# Redesigning an antibody interface with ribosomal protein uS19c

The target is small ribosomal subunit protein uS19c: MTRSLGKGPFVANHLLKEIEILNFGGSEEVVVTWSRASTIVPVMIGHTIAIHNGREHLPIYITDRMVGHKLGEFAPTRTFRGHARNDKKSRR

The starting antibody Fv, with its heavy (H:) and light (L:) chains each numbered sequentially: VH: EVTLKESGPALVKPTQTLTLTCTFSGFSLSAKRVIVGWIRQPPGKALEWLANILSSDSKYYNPSLKNRLTISKDTSKNQVVLTMTNMDPVDTATYYCARGEGVNLGVWGQGTMVTVSS VL: DIQMTQSPSSLSASVGDRVTITCLASEDIYDDVAWYQQKPGKAPKLLIYAADDLHSGVPSRFSGSGSGTDYTLTISSLQPEDFATYYCQQPLTLLYTFGGGTKVEIK

Here is the predicted structure of the unmutated complex.
Amino acid sequence: MTRSLGKGPFVANHLLKEIEILNFGGSEEVVVTWSRASTIVPVMIGHTIAIHNGREHLPIYITDRMVGHKLGEFAPTRTFRGHARNDKKSRR
Amino acid sequence: EVTLKESGPALVKPTQTLTLTCTFSGFSLSAKRVIVGWIRQPPGKALEWLANILSSDSKYYNPSLKNRLTISKDTSKNQVVLTMTNMDPVDTATYYCARGEGVNLGVWGQGTMVTVSS
Amino acid sequence: DIQMTQSPSSLSASVGDRVTITCLASEDIYDDVAWYQQKPGKAPKLLIYAADDLHSGVPSRFSGSGSGTDYTLTISSLQPEDFATYYCQQPLTLLYTFGGGTKVEIK
Repeated sequence: MTRSLGKGPFVANHLLKEIEILNFGGSEEVVVTWSRASTIVPVMIGHTIAIHNGREHLPIYITDRMVGHKLGEFAPTRTFRGHARNDKKSRR
Repeated sequence: EVTLKESGPALVKPTQTLTLTCTFSGFSLSAKRVIVGWIRQPPGKALEWLANILSSDSKYYNPSLKNRLTISKDTSKNQVVLTMTNMDPVDTATYYCARGEGVNLGVWGQGTMVTVSS
Repeated sequence: DIQMTQSPSSLSASVGDRVTITCLASEDIYDDVAWYQQKPGKAPKLLIYAADDLHSGVPSRFSGSGSGTDYTLTISSLQPEDFATYYCQQPLTLLYTFGGGTKVEIK
């Protein structure tokens, strides 16, 4: 599915087709995707989508409160900075 | 009525492999939208999540322990099994299995205490 | 990777007191937080899910609130059976994490 002009949600065509196939067949397979820019739409509710964060695919269970947000919001990209987060003090 | 029961050894020697079994009554593991998790709690300490297995057979592990953990299920026996290798005294804890209501752990077993000691 | 920081680690309160427990997530968790109660020697019990939804059979004196990274469990009028340890937990990722717990004790 390509993004239309105006404010329509972008959903990668392959992702939407995969979700629709799973819904039709009643399958619960985890959907693996790199499409961080795709918007969560209602047909995705109840699926687990593993979203790439730059290093791995994080498995996110899609709820109704997530509709309208982009998948990438739930798998933030972060550069590993050694142990700074574990150390505490860089609370900024 | 759904119930869960953990079973396994109460005492394990360091370096040995721990195998724990969670047996379910009152529902089938072949049901859809089921998540089963393992959680441990060292005496006097916080809960620590170990692993999840989904009805799709997808498996997820605590990243700090992932090279030591294996989770599997046997739907014919209505059981979920957790294996943890290279046990150490710091792994002494009560081990729980729990079933999700969706993603939230709504039903817990009573727990089984595992002591790792020479 | 999502850390859940609970505060306080313990508190003392009297029957009838209003008790508030805070959970801070290291990143936005979009209201995807659960609260559990655990009494000594017992398994945890789910109290609240999705930040503010009461689990079946949970007394209405328990409530949850918050958004973003900041979440709160409130007991409006503490009862004798509420002295326990409380945990927050995020299930947003299927790599669950628990807070450190808050022990509620009799003053």

Every structure and binding effect described here is computed rather than measured.

## The light chain at the target's Ile60, Phe74 and Arg65

Here's what L:T93L does to the starting binder: it sharply lowers predicted affinity. L:Thr93, in CDR-L3, rests against the target's Ile60 (target residues carry no prefix). Leucine looks like a natural partner for that hydrophobic side chain, yet the mutant cannot be placed reliably on the target. One possibility is that the site prefers a side chain that branches close to the backbone, as threonine does.

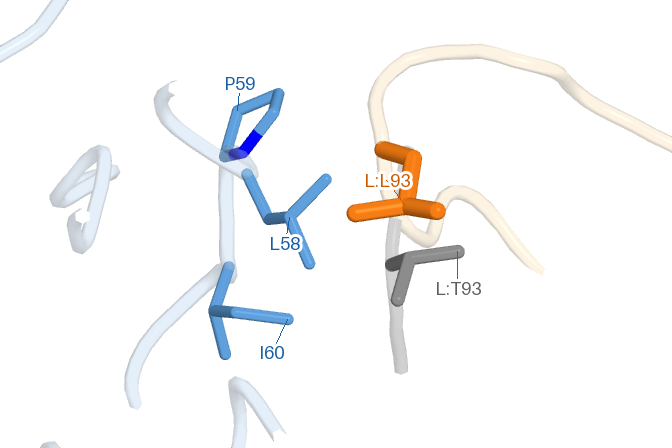
L:T93L beside Leu58, Pro59 and Ile60, with the old side chain in gray, the new one in orange and target residues in blue. The close-ups each come from a single predicted structure, whose polar contacts are dashed; only those that persist from model to model count as bonds in the text.

The model says L:Y30H with L:L92A leaves the interface about as strong as before, so the starting design remains the current lead. In CDR-L1, histidine keeps tyrosine's contact with Phe74 and its hydrogen bond to the Glu73 backbone, loses His69, and adds a backbone hydrogen bond to Arg65. In CDR-L3, alanine only grazes Ile60, where leucine lay against both Ile60 and Phe74.

The binder also shifts. Arg65 gives up its salt bridges to L:Asp31 and L:Asp52 and its hydrogen bond to L:Ala50, pairing with L:Asp32 instead, while H:Arg33 bonds to the Ile45 backbone. These gains may offset the losses.

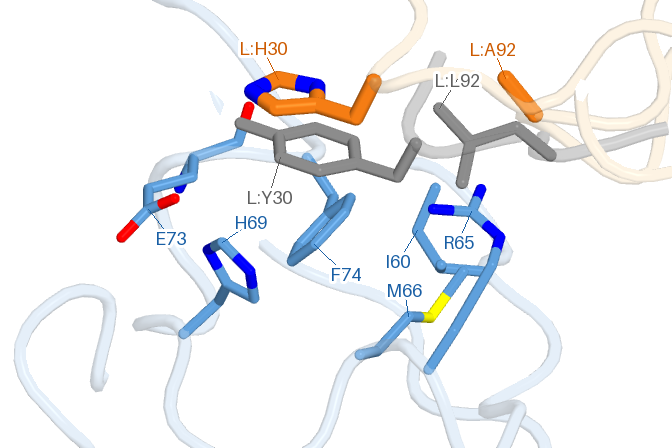
L:Y30H and L:L92A with the target's Ile60, Arg65, His69, Glu73 and Phe74.

Due to L:Y30F, the predicted interaction is reinforced, and this mutant becomes the current lead. Removing the hydroxyl ends the hydrogen bond to the Glu73 backbone, but the ring still sits against His69 and Phe74. A hydroxyl must shed water to bond at an interface, and this one may not repay that cost.

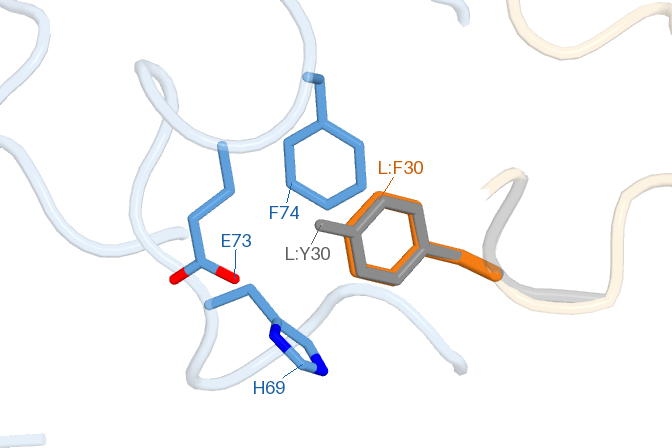
L:Y30F beside the target's His69, Glu73 and Phe74.

So, the L:D31L mutant versus the current lead: they are predicted to bind about the same. L:Asp31 in CDR-L1 both touches Arg65 and forms a salt bridge with it. Leucine keeps the contact without the charge, plausibly because arginine's long hydrocarbon stem accepts a nonpolar neighbor. The lead is unchanged.

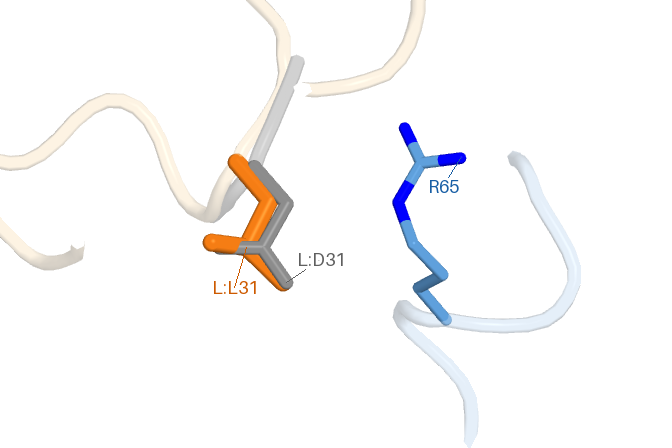
L:D31L next to the target's Arg65.

## The target's strands and its Glu28 loop

The binder carrying H:L54I and L:L94W is predicted to fall far short of the current lead. In CDR-H2, H:Leu54 brushes Val30 and Thr48, while isoleucine holds no lasting contact. In CDR-L3, L:Leu94 lies against Thr48 and Pro59 and makes a backbone-to-backbone hydrogen bond with Pro59.

Tryptophan bonds to Thr48 and touches Pro59 and Tyr61, but the backbone pairing is gone, as is the bond from H:Arg33 to Gly46. The bulky ring may push the backbones apart, although either substitution could be responsible.

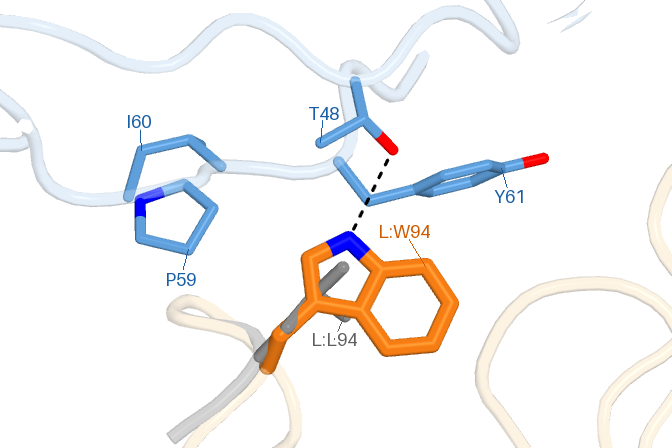
L:L94W among the target's Thr48, Pro59, Ile60 and Tyr61.

Here's what H:R33G does: it lowers computed affinity. H:Arg33 in CDR-H1 contacts Glu28 and Gly46, bonds to the Gly46 backbone, and uses its own backbone to bond to Glu28. Glycine retains only that last link. Losing the side chain probably costs packing and may also loosen the loop.

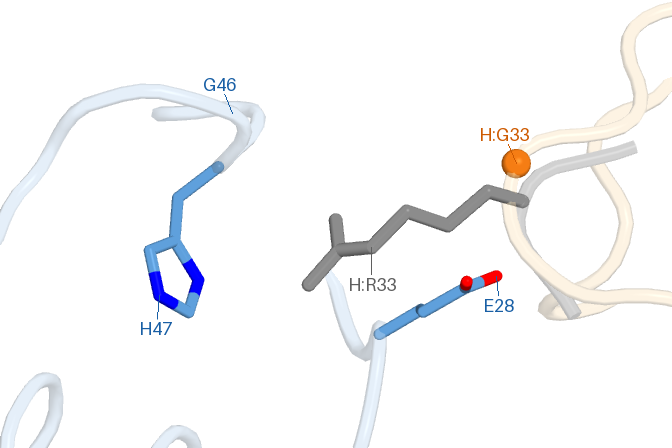
H:R33G near the target's Glu28, Gly46 and His47.

## The target's Phe74 patch and nearby Arg65

The model says L:F30Q weakens the interface. Glutamine still reaches Phe74 but loses His69, and the binder settles differently. H:Arg33 trades its hydrogen bond to the Gly46 backbone for one to Ile45, H:Ile35 meets Tyr61, and L:Asp52 loses its salt bridge to Arg65. A flexible polar amide seems a poor stand-in for a flat ring.

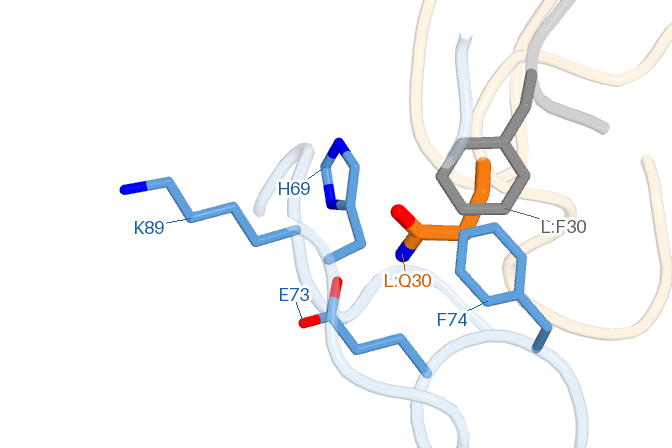
L:F30Q with the target's His69, Glu73, Phe74 and Lys89.

Due to H:R33Y, L:F30N and L:D52E together, the modelled interaction is severely undermined. The original residues engage Glu28 and Gly46, His69 and Phe74, and Arg65, respectively, and the mutant has no dependable binding arrangement. Losing the ring at L:30 is a reasonable suspect given the glutamine result, but its effect cannot be separated from the others.

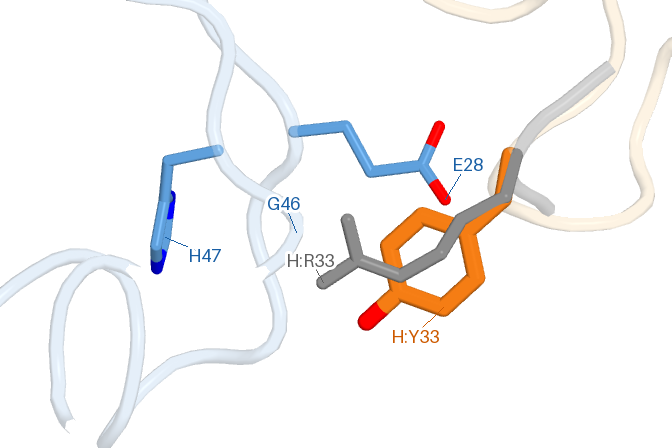
H:R33Y overlaid on the current lead's complex, near the target's Glu28, Gly46 and His47.

So, the mutant with H:S58L, L:D52Y and L:L92W versus the current lead: it is expected to bind far more weakly. Before the change, H:Ser58 skims Val30, L:Asp52 pairs with Arg65, and L:Leu92 fits against Ile60 and Phe74. Each replacement is larger, so crowding is plausible, but the predicted complex is too uncertain to show where.

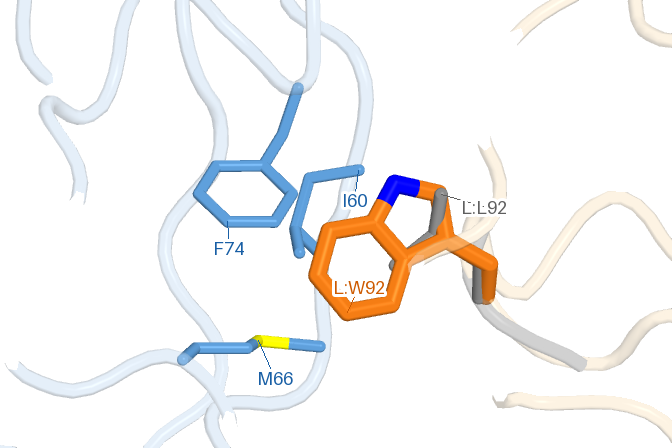
L:L92W overlaid on the current lead's complex, beside the target's Ile60, Met66 and Phe74.

The binder carrying L:D52Q roughly matches the current lead in predicted binding and is not carried forward. Glutamine gives up this CDR-L2 salt bridge to Arg65 and finds no stable contact in its place. The bridge appears dispensable, perhaps because other aspartates nearby already serve the same arginine.

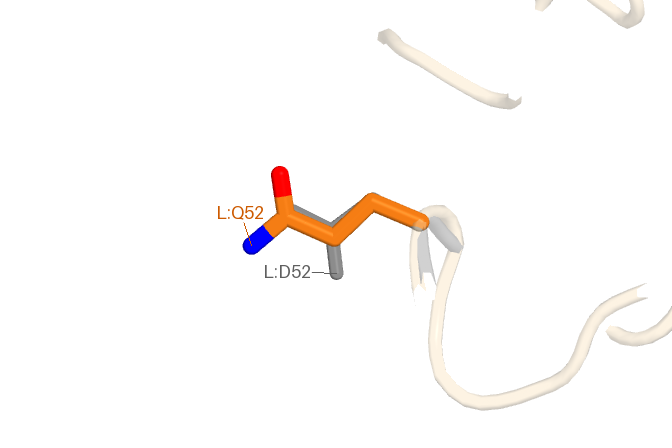
L:D52Q with the old binder overlaid on the new complex and no target residue near enough to draw.

Here's what L:F30I does to the binder: predicted affinity drops steeply. Isoleucine touches His69 and Phe74 just as phenylalanine does, so the contacts alone don't explain the loss. Shape may be the reason, since a branched aliphatic group cannot offer those target rings a flat aromatic face.

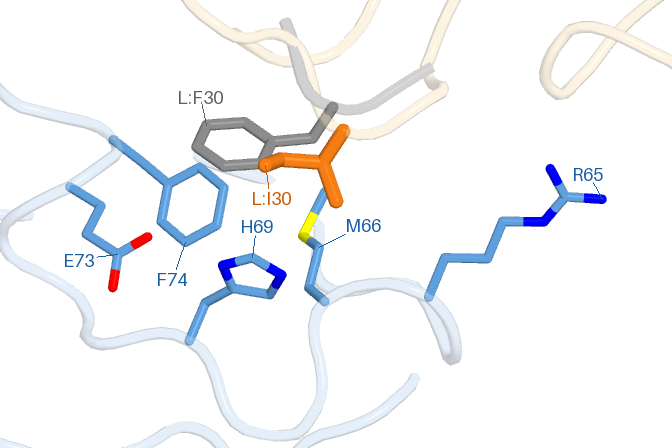
L:F30I among the target's Arg65, Met66, His69, Glu73 and Phe74.

## Around the target's Ile60 and Thr48

The model says L:D31L, L:T93I and L:Y96F together strengthen the interface, and all three enter the current lead. L:Leu31 stays against Arg65 without a salt bridge, L:Ile93 takes over the contact with Ile60, and neither ring at L:96 steadily touches the target. H:Arg33 loses its hydrogen bond to Gly46.

Since L:D31L alone makes little difference, the gain likely involves the CDR-L3 changes or the combination. Isoleucine keeps threonine's branching near the backbone while being more hydrophobic, which could explain why it is accepted at L:93 when leucine is not.

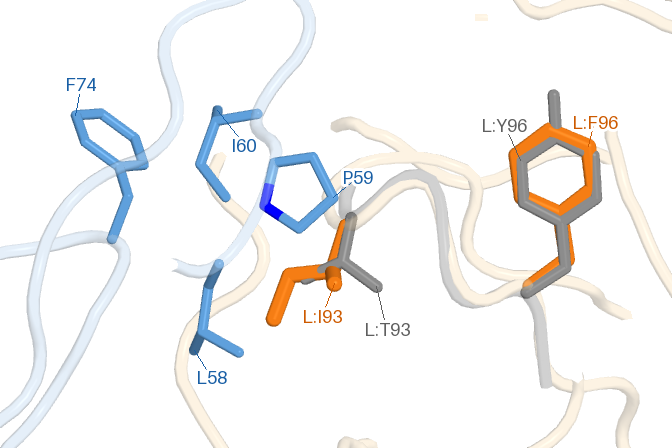
L:T93I and L:Y96F with the target's Leu58, Pro59, Ile60 and Phe74.

Due to H:R33L and H:L54Y, the predicted interaction is greatly weakened. In the lead, H:Arg33 engages Glu28 and Gly46 while H:Leu54 leans on Thr48. The mutant yields no trustworthy placement. A nonpolar side chain beside acidic Glu28 could be unfavorable, as could a large ring beside Thr48, but neither is tested alone.

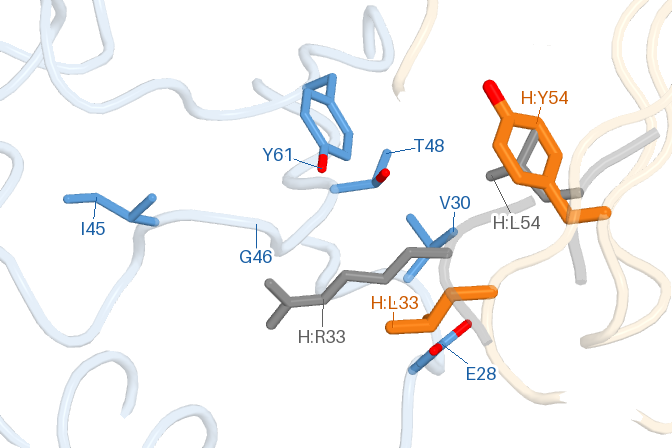
H:R33L and H:L54Y overlaid on the current lead's complex, near the target's Glu28, Val30, Gly46 and Thr48.

## The light chain from the target's Pro76 to Arg65

So, L:E27R with L:L95F versus the current lead: the mutant is predicted to bind tighter, and it becomes the lead. L:Glu27 in CDR-L1 makes only glancing contact with Pro76, whereas the longer arginine lies along Phe74 and Pro76 and hydrogen-bonds to the Phe74 backbone. In CDR-L3, phenylalanine reaches Pro59, where L:Leu95 had no steady contact. Arginine is a good donor to backbone carbonyls and aromatic rings sit well on proline, so both may contribute.

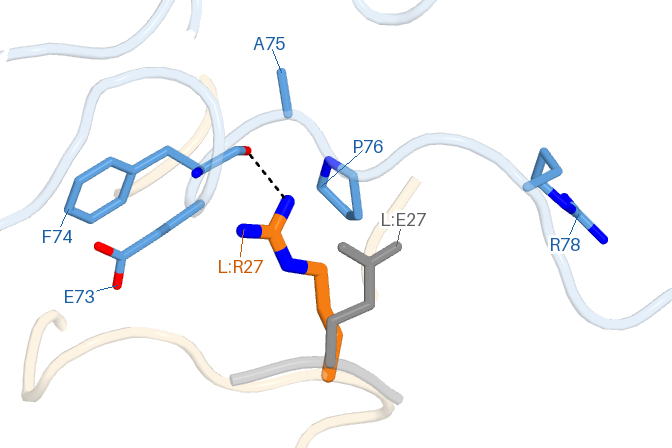
L:E27R beside the target's Glu73, Phe74, Ala75, Pro76 and Arg78.

The binder carrying L:L31T, L:D32P and L:D52N underperforms the current lead by a wide margin in modelled binding. Threonine keeps little of leucine's contact with Arg65, and asparagine reduces a salt bridge with it to a hydrogen bond. Proline loses L:Asp32's faint contacts with Tyr61, Thr63 and Met66, and L:Arg27 no longer rests on Phe74. Proline may distort CDR-L1, or the small losses around Arg65 may add up.

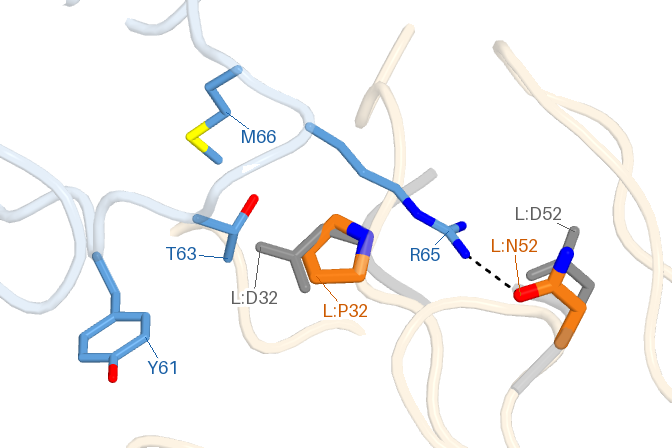
L:D52N and L:D32P with the target's Tyr61, Thr63, Arg65 and Met66.

## The target's Glu28 loop and Arg65

Here's what H:R33Q does: it keeps predicted affinity about level, and the lead keeps its arginine. Glutamine preserves the backbone hydrogen bond to Glu28 but loses the packing against Glu28 and Gly46, while L:Arg27 loses its packing against Phe74. Glycine keeps the same bond yet fares worse in an earlier lead, so the contacts don't explain the difference. Glutamine may simply hold the loop's shape better.

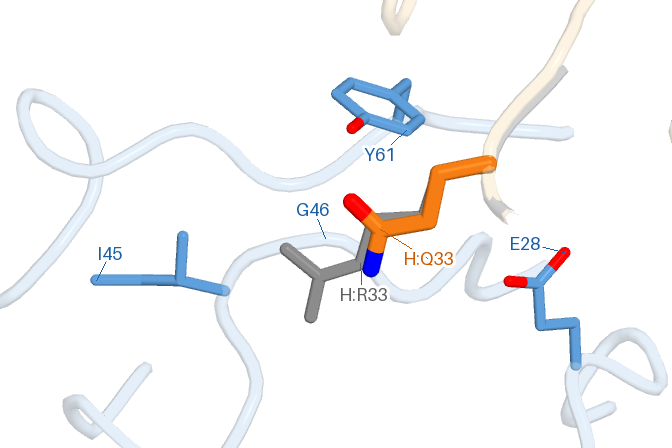
H:R33Q near the target's Glu28, Ile45, Gly46 and Tyr61.

The model says L:D52S leaves the strength of the interface essentially intact, and the lead stays as it is. Serine makes no lasting target contact, so the salt bridge to Arg65 goes, and L:Arg27 again stops resting on Phe74. Together with the glutamine mutant at L:52, this suggests the position needs no negative charge.

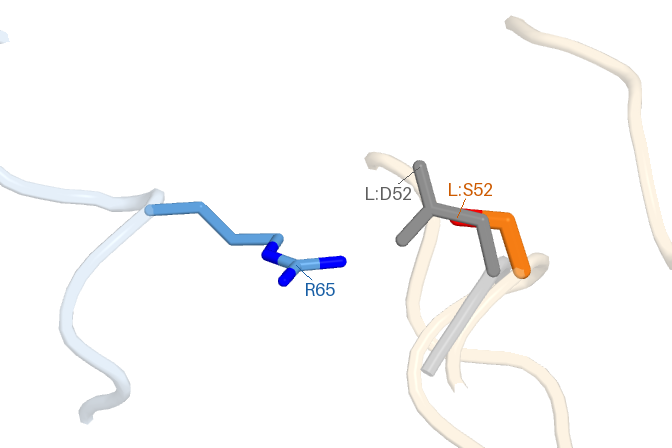
L:D52S next to the target's Arg65.

With H:S58Y, the computed interaction is about as strong as before, and the substitution is not kept. Serine in CDR-H2 hardly reaches Val30, while tyrosine lies against Glu29 and Val30, and H:Ser56 gains contact with Glu28. These added contacts bring no clear benefit, perhaps because they are too exposed to contribute much.

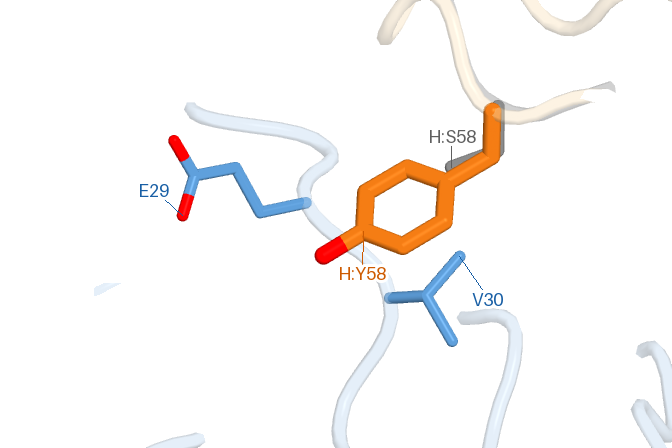
H:S58Y beside the target's Glu29 and Val30.

## The whole interface

The best design overall carries L:E27R, L:Y30F, L:D31L, L:T93I, L:L95F and L:Y96F, with the heavy chain unchanged. It is predicted to bind far better than the starting antibody, and its interface is modelled with confidence.

Its sequence is: VH: EVTLKESGPALVKPTQTLTLTCTFSGFSLSAKRVIVGWIRQPPGKALEWLANILSSDSKYYNPSLKNRLTISKDTSKNQVVLTMTNMDPVDTATYYCARGEGVNLGVWGQGTMVTVSS VL: DIQMTQSPSSLSASVGDRVTITCLASRDIFLDVAWYQQKPGKAPKLLIYAADDLHSGVPSRFSGSGSGTDYTLTISSLQPEDFATYYCQQPLILFFTFGGGTKVEIK

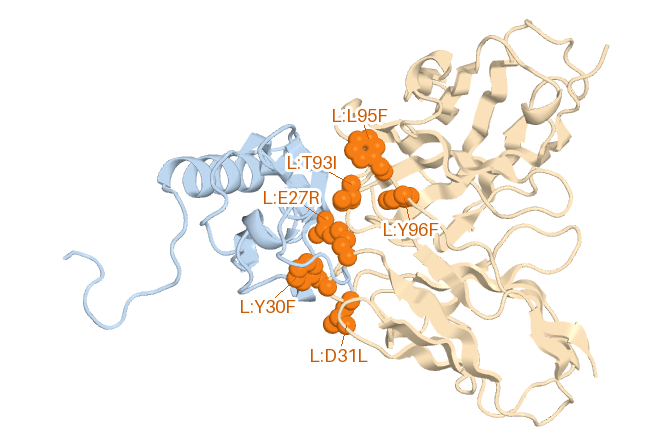
The final complex, with the target in pale blue, the binder in pale orange and side chains that differ from the start as orange spheres.

## What uS19c wants from a binder

The predictions favor well-shaped hydrophobic contacts from the light chain. The clearest preference is an aromatic ring at L:30 against His69 and Phe74, where phenylalanine beats tyrosine, glutamine and isoleucine. Along Pro59 and Ile60, the favored CDR-L3 has L:Leu92, β-branched L:Ile93, L:Leu94 with its backbone bond, and L:Phe95. L:Arg27 extends the interface to Pro76. The gains involving L:27, L:93, L:95 and L:96 come only from combined substitutions.

Around Arg65, the best design keeps L:Ala50's backbone bond and salt bridges from L:Asp52 and L:Asp53, though the predictions tolerate leucine at L:31 and glutamine or serine at L:52. On the heavy chain, H:Lys32, H:Arg33 and H:Ser55 hold Glu28, with a long polar side chain, arginine or glutamine, favored at H:33. H:Leu54, H:Tyr60 and H:Val103 cover Thr48, Pro59 and Tyr61.

The predictions argue against losing the ring at L:30, leucine at L:93 and glycine at H:33. Tryptophan at L:92 or L:94, proline at L:32, hydrophobic residues at H:33 and replacements for H:Leu54 also call for caution, though each appears only alongside other substitutions.